Scientist: A lone phenylalanine sits among the leucines of this largely helical site. The target is a histidine kinase from an unclassified Bacteroidota bacterium, possibly just one domain of it.

Target: MGAGSPAEGDARLRERLSEVYHDLNNSLAVISGNAQLLAELARAEDLGPAFTDPLEDVEAARSDISDALERLDRLRAKTDRQESRPP

Starting binder, 66 residues: SSEEQRRRFEEGKEGLREAIRRLREIIEAEPGAAEEAEEIIELLEKAIDLVERLQAVSEVIERLRQ

Co-folded model of the target and the binder:
């Protein structure tokens, strides 16, 4: 059944997005874990906000990226439902 | 260790750069997702800048601990 060219393109896009999500989350987790260790060291040195603000900014960016990825995934899934209606 | 922290930040940045390359490839293949993918790319570029600021913080802390 080779009639589903859009279905093949969508499956390929979903796979590519899934790979991006996986690798990106792994990279963000590495960054976040290392940033948390750095925060502990900064506190041990009694350092102020100039040293801790970037650590907080990383967590905010991680949250923003996660939210944007979820929106992209939902948009694609919604399009999928409108085109796919198996009897 | 300080060397391992530095390596992990570099690995994280390379991961973010790779994600940007893949998203750009996706935009070229699927232009309908371009607006949303470009938003993510901009956020990733900002995240790379933040990691570079964290690396600078790490270097200062390393010097203070020597």
């Amino acid at each position: 059944m080779g009639a589903g060219s859009p279905a093949e393109g969508d499956a390929r896009l979903r796979e590519r997005l899934s790979e991006v999500y996986h690798d990106l989350n792994n990279s963000l987790a590495v960054i976040s874990g290392n940033a948390q260790l750095l925060a502990e060291l900064a506190r041990a040195e009694d350092l102020g906000p100039a040293f801790t603000d970037p650590l907080e900014d990383v967590e905010a960016a991680r949250s923003d990226i996660s939210d944007a990825l979820e929106r992209l995934d939902r948009l694609r899934a919604k399009t999928d439902r409108q085109e796919s209606r198996p009897p | 260790s300080s060397e391992e922290q530095r390596r992990r930040f570099e690995e994280g940045k390379e991961g973010l750069r790779e994600a940007i390359r893949r998203l750009r490839e996706i935009i070229e293949a699927e232009p309908g997702a371009a607006e949303e993918a470009e938003e993510i790319i901009e956020l990733l570029e900002k995240a790379i800048d933040l990691v570079e600021r964290l690396q600078a913080v790490s270097e200062v802390i390393e010097r203070l601990r020597q």

Colleague: Every structure and outcome we discuss is computed, not measured. Replacements are in the binder, and the residues they touch are the target's. The best design so far is the template, which each candidate modifies and is compared with.

Scientist: Take I to L at position 40, in the binder's second helix, where isoleucine contacts A68, L69 and L72. It would impair predicted recognition. True?

Colleague: Not true; predicted recognition improves, and this becomes the template. Leucine meets L24, I65 and A68. Its branching, farther from the backbone, probably suits the space between the target's helices.

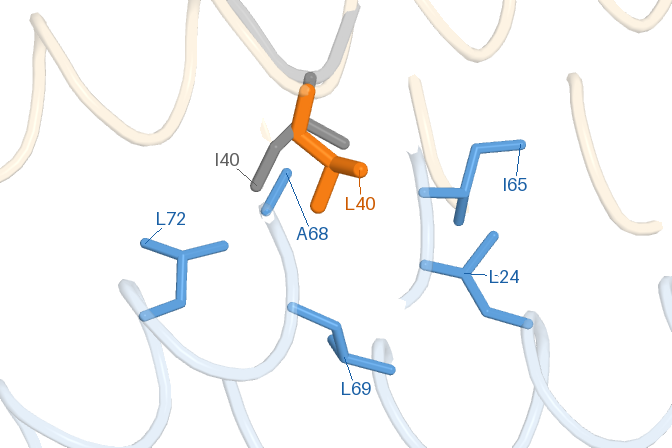
I to L at position 40 near L24, I65, A68, L69 and L72, with the old side chain gray, the new orange and target residues blue. In every panel, a dashed line is a polar contact in that particular model; some don't hold up in repeat predictions, and the text doesn't count them.

Scientist: Consider L to Q at 44, L to Q at 54 and S to D at 58. The originals touch L24 and I65; P54, L55 and V58; and L38, respectively. Does this weaken modelled binding?

Colleague: Yes, greatly. Position 44 loses I65, glutamine 54 leaves P54 and L55 while hydrogen-bonding to I31's backbone, and aspartate lies against L38. Burying polar groups is probably costly, though no single replacement can be blamed.

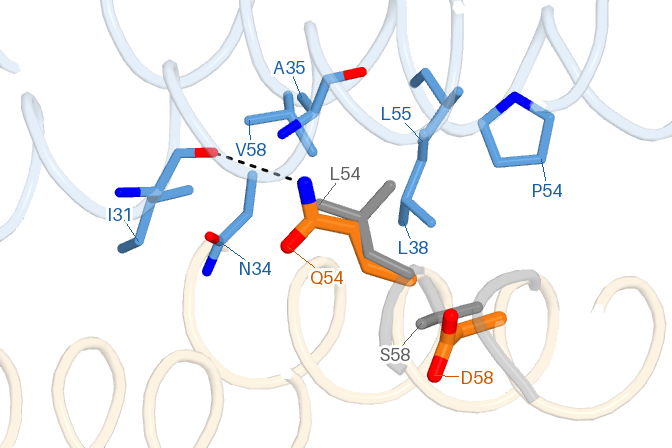
L to Q at 54 and S to D at 58, near I31, L38, P54, L55 and V58.

Scientist: In the first helix, glycine barely reaches S27, V30 and I31. Would G to A at 12 be worth keeping?

Colleague: No, predicted binding declines. Alanine rests against all three and its backbone hydrogen-bonds to S27, but the binder's R8 loses N34. Even a methyl may disturb this close approach.

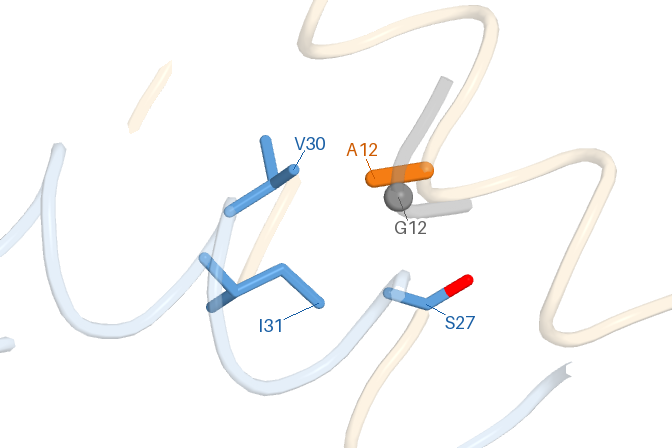
G to A at 12, near S27, V30 and I31.

Scientist: Would A to G at 37 with L to I at 64 be preferred over the template? The alanine grazes L72, and the leucine touches L47.

Colleague: No; neither design is predicted to bind better. Both positions keep those contacts, which may explain it.

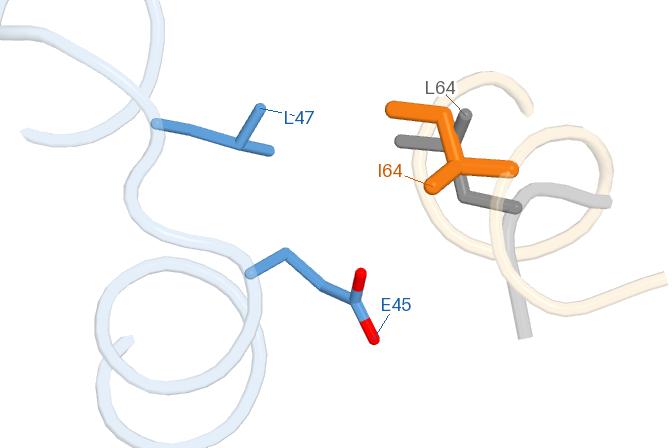
L to I at 64, near E45 and L47.

Scientist: L to M at 54, where leucine meets P54, L55 and V58, would impair recognition. True?

Colleague: Not true; predicted recognition stays about steady. Methionine keeps L55 and shifts toward I31, N34, A35 and L38, while the binder's R53 loses its salt bridge to D57. Gains and losses may cancel.

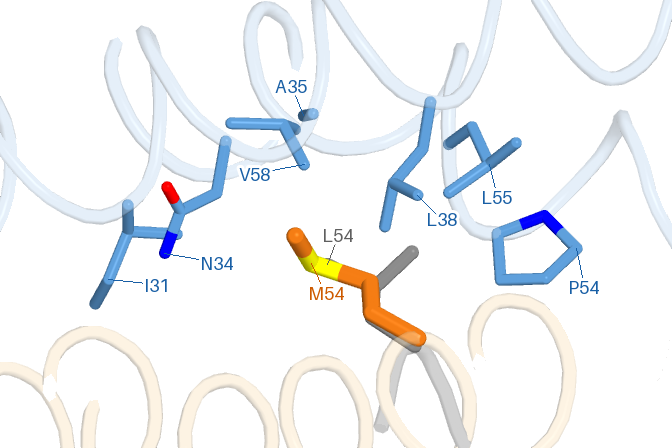
L to M at 54, near I31, A35, L38, P54, L55 and V58.

Scientist: Now G to L at 12, I to Y at 26 and E to R at 62. The glycine skims S27, V30 and I31, the isoleucine contacts R16 and L17, and the glutamate has no steady partner. Do these weaken binding?

Colleague: Yes, in the prediction. Leucine presses on glycine's three neighbors, tyrosine trades R16 for L13, and arginine finds no partner. The binder's R8 again loses N34, so crowding at 12 is plausible, though not isolated here.

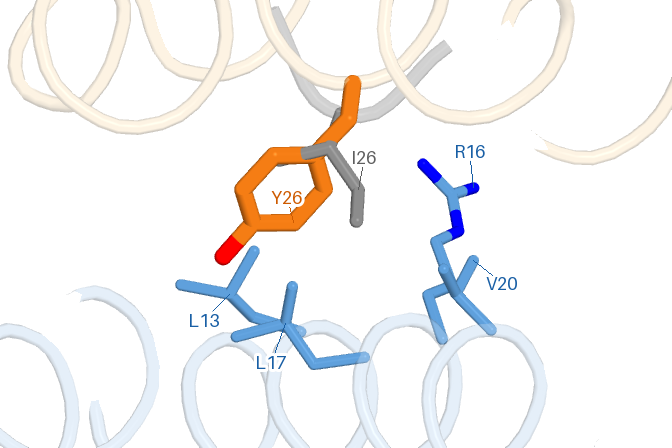
I to Y at 26, near L13, R16, L17 and V20.

Scientist: Would R to E at 22 with E to R at 30 be worth adopting? The arginine touches V20 and forms salt bridges with E19 and D23; the glutamate, in a loop, touches L13.

Colleague: No, modelled binding declines. Arginine 30 gains a bridge to D10, but glutamate 22 loses both bridges and sits near D23. Repulsion there probably outweighs the gain.

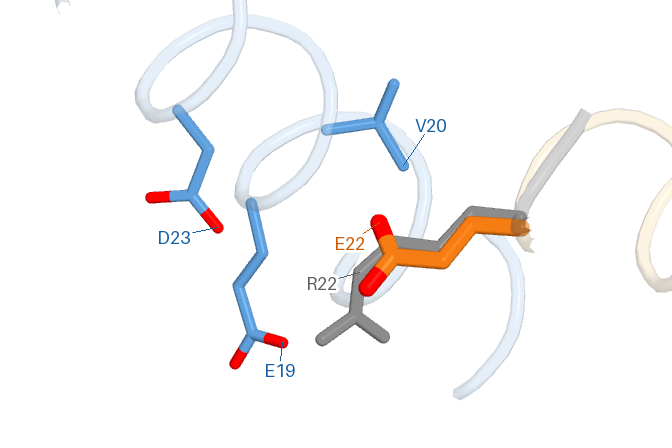
R to E at 22, near E19, V20 and D23.

Scientist: Would E to R at 18 with L to K at 43 be preferred? The glutamate lies near D23, and the leucine against D64 and I65.

Colleague: Yes, it is predicted to bind better and becomes the template. Arginine forms a salt bridge with D23, while lysine lies along D64 and A68. Turning repulsion into attraction probably helps, but the pair shares the credit.

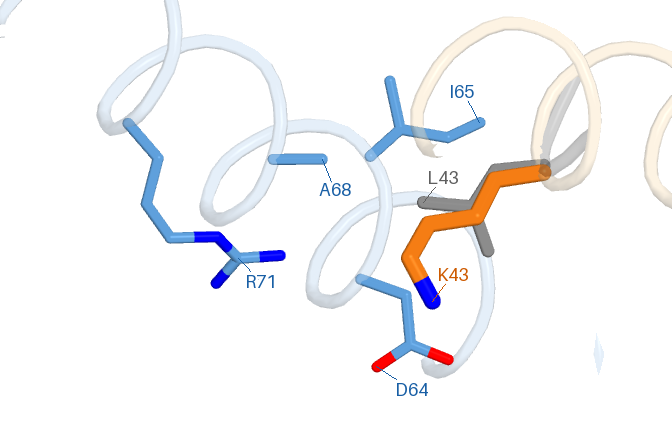
L to K at 43, near D64, I65, A68 and R71.

Scientist: L to K at 54 with R to F at 65 would impair recognition. True? The leucine contacts P54, L55 and V58; the arginine only brushes L41 and E45.

Colleague: True, predicted recognition suffers severely. Lysine hydrogen-bonds to P54's backbone but loses L55, and phenylalanine rests on E45. A charge among nonpolar residues is the likely problem, though the ring may contribute.

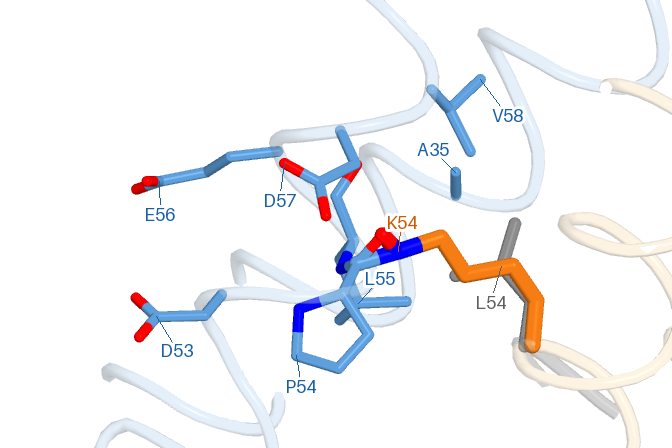
L to K at 54, near P54, L55, D57 and V58.

Scientist: Take L to M at 23, E to D at 39 and V to A at 51, where the originals touch V20, bridge to R71 and touch I31, respectively. Does binding weaken?

Colleague: Yes, predicted binding falls sharply. Methionine adds L72 and aspartate keeps the bridge, but alanine scarcely reaches I31. A cavity there is one possible cause.

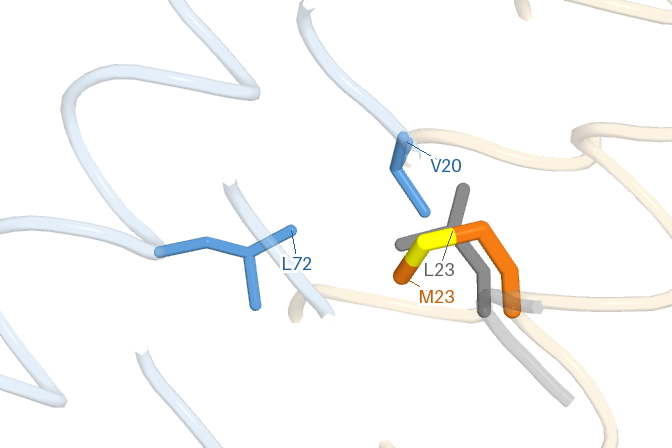
L to M at 23, near V20 and L72.

Scientist: Would I to A at 26 with L to Q at 50 be worth keeping? The isoleucine covers L13, R16 and L17; the leucine covers P54, D57 and V58.

Colleague: No, computed binding declines steeply. Alanine hardly reaches L13 and R16, and glutamine loses P54. Both remove nonpolar surface, which probably loosens the fit.

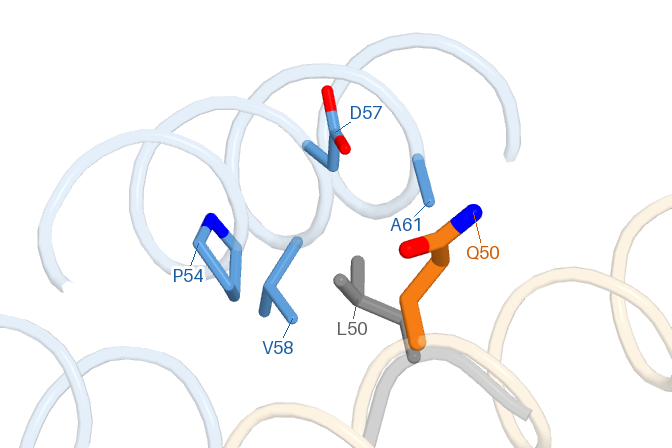
L to Q at 50, near P54, D57, V58 and A61.

Scientist: Would L to N at 16, where leucine lies against S27 and I31, be preferred?

Colleague: No, the template is predicted to bind far better. Asparagine hydrogen-bonds to S27 but loses I31. That bond apparently cannot repay the lost hydrophobic packing.

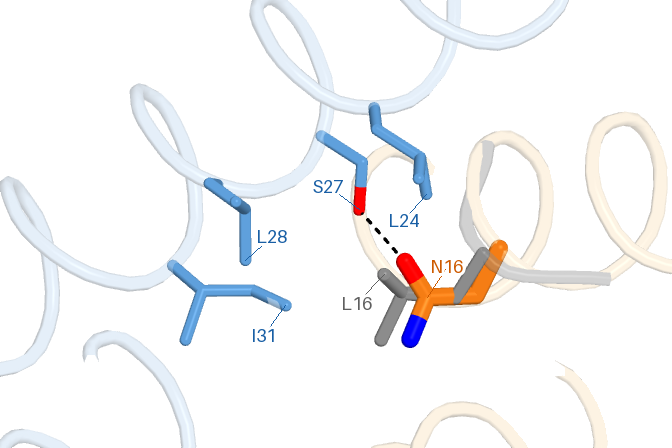
L to N at 16, near L24, S27, L28 and I31.

Scientist: R to N at 18 with L to Y at 64 would impair recognition. True? The arginine bridges to D23, and the leucine touches L47.

Colleague: True, predicted recognition is impaired. Asparagine gives up the bridge; tyrosine adds E45, while the binder's I61 loses L47. Either loss could matter.

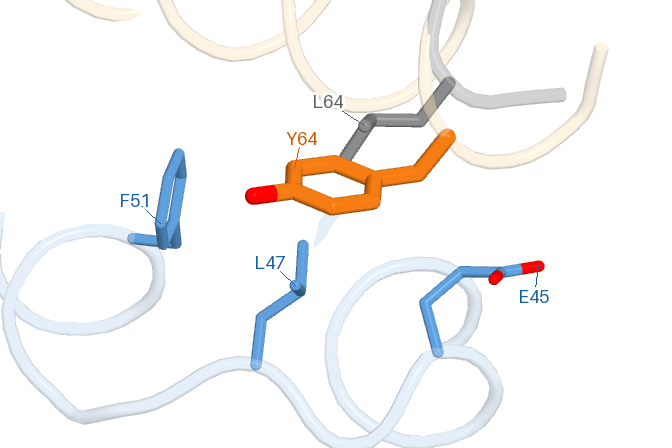
L to Y at 64, near E45, L47 and F51.

Scientist: Consider Q to T at 5, L to I at 54 and V to I at 57. The glutamine hydrogen-bonds to N34 through a backbone group, the leucine contacts P54, L55 and V58, and the valine meets F51, that lone phenylalanine. Does binding weaken?

Colleague: No, predicted binding strengthens, giving a new template. Threonine barely meets N34, isoleucine 54 keeps P54 and L55, and isoleucine 57 spans F51 and P54. The binder's F9 also gains I31. Snugger nonpolar packing may be responsible, but no replacement is isolated.

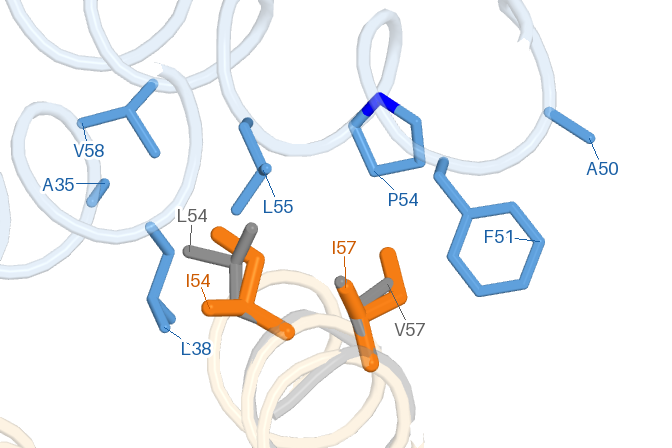
L to I at 54 and V to I at 57, near L38, F51, P54, L55 and V58.

Scientist: Would L to W at 16 be worth adopting? The leucine still contacts S27 and I31.

Colleague: No, modelled binding declines. Tryptophan keeps both and adds L24, L28 and I65, while the binder's K43 loses A68. More contacts need not mean a better fit; the ring may be too bulky.

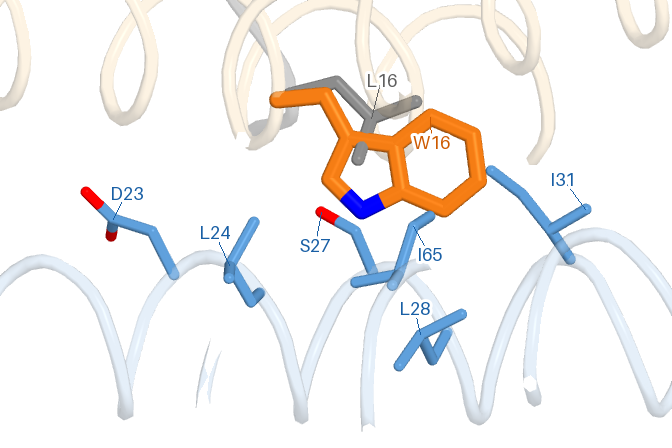
L to W at 16, near L24, S27, L28, I31 and I65.

Scientist: Would E to F at 62, where glutamate has no lasting contact, be preferred?

Colleague: No; the two are predicted to bind about equally. Phenylalanine reaches L38 and L41, and the binder's E36 loses L75. This peripheral packing seems to add little.

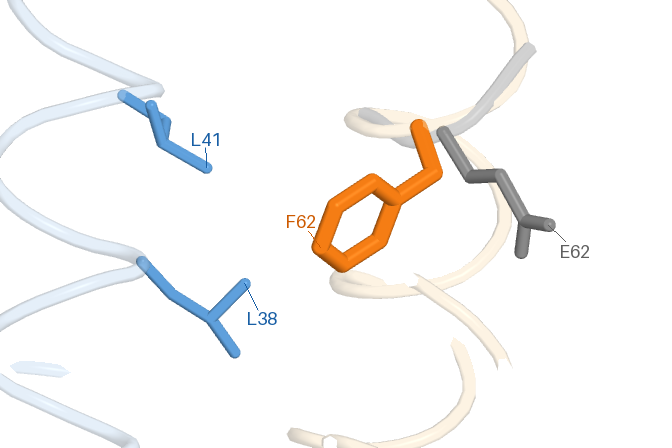
E to F at 62, near L38 and L41.

Scientist: A to S at 19 with A to F at 33 would impair recognition. True? The first alanine touches L24; the second grazes L72 and L75.

Colleague: Not true; predicted recognition holds about steady. Serine keeps L24, and phenylalanine reaches L13, L72, L75 and R76. Losses elsewhere, including the backbone hydrogen bond from the binder's G12 to S27, may offset that.

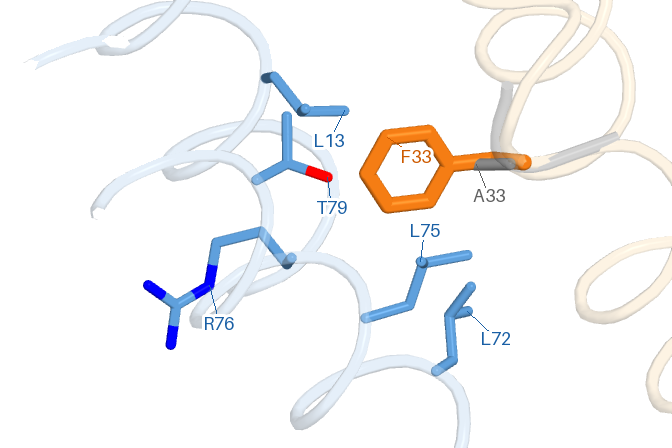
A to F at 33, near L13, L72, L75 and R76.

Scientist: Does L to V at 44, where leucine contacts L24 and I65, weaken binding?

Colleague: No, predicted binding looks essentially unaffected. Valine keeps both contacts, so a smaller nonpolar side chain seems sufficient.

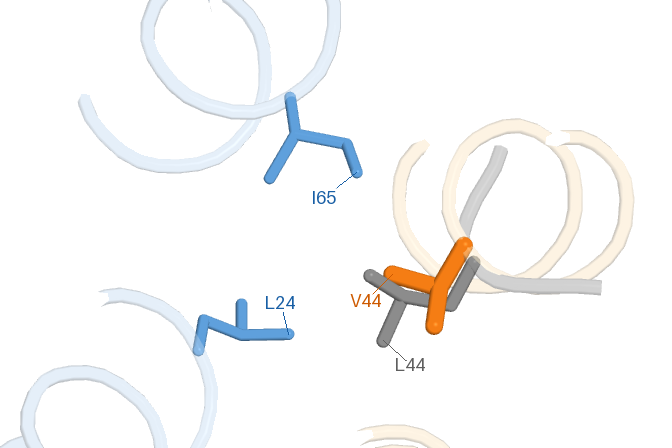
L to V at 44, near L24 and I65.

Scientist: Which design is best overall?

Colleague: The one carrying T5, R18, L40, K43, I54 and I57. It is predicted to bind far better than the start, with a confidently modelled interface.

Its sequence: SSEETRRRFEEGKEGLRRAIRRLREIIEAEPGAAEEAEELIEKLEKAIDLVERIQAISEVIERLRQ

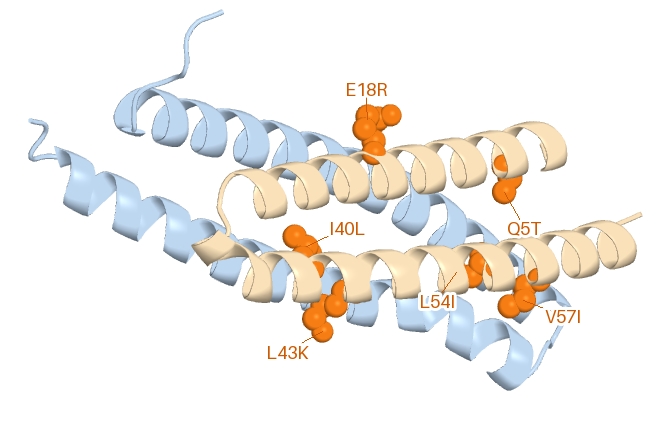
The final complex, with the target pale blue, the binder pale orange and side chains that differ from the start as orange spheres.

Scientist: What does this target want from a binder?

Colleague: The predictions favor a fitted nonpolar core: leucine at binder position 16 against I31, leucine at 40 and leucine or valine at 44 against L24 and I65, and isoleucines at 54 and 57 around P54, L55 and F51. They favor glycine at 12 and, on evidence from combined replacements, keeping the binder's I26, L50 and V51, with arginines at 18 and 22 facing the target's acidic D23.

They argue against polar or oversized residues at 16 and, less directly, against polar residues or cavities elsewhere in the core and negative charge near D23. Extra aromatic rings at the edges bring no clear predicted gain.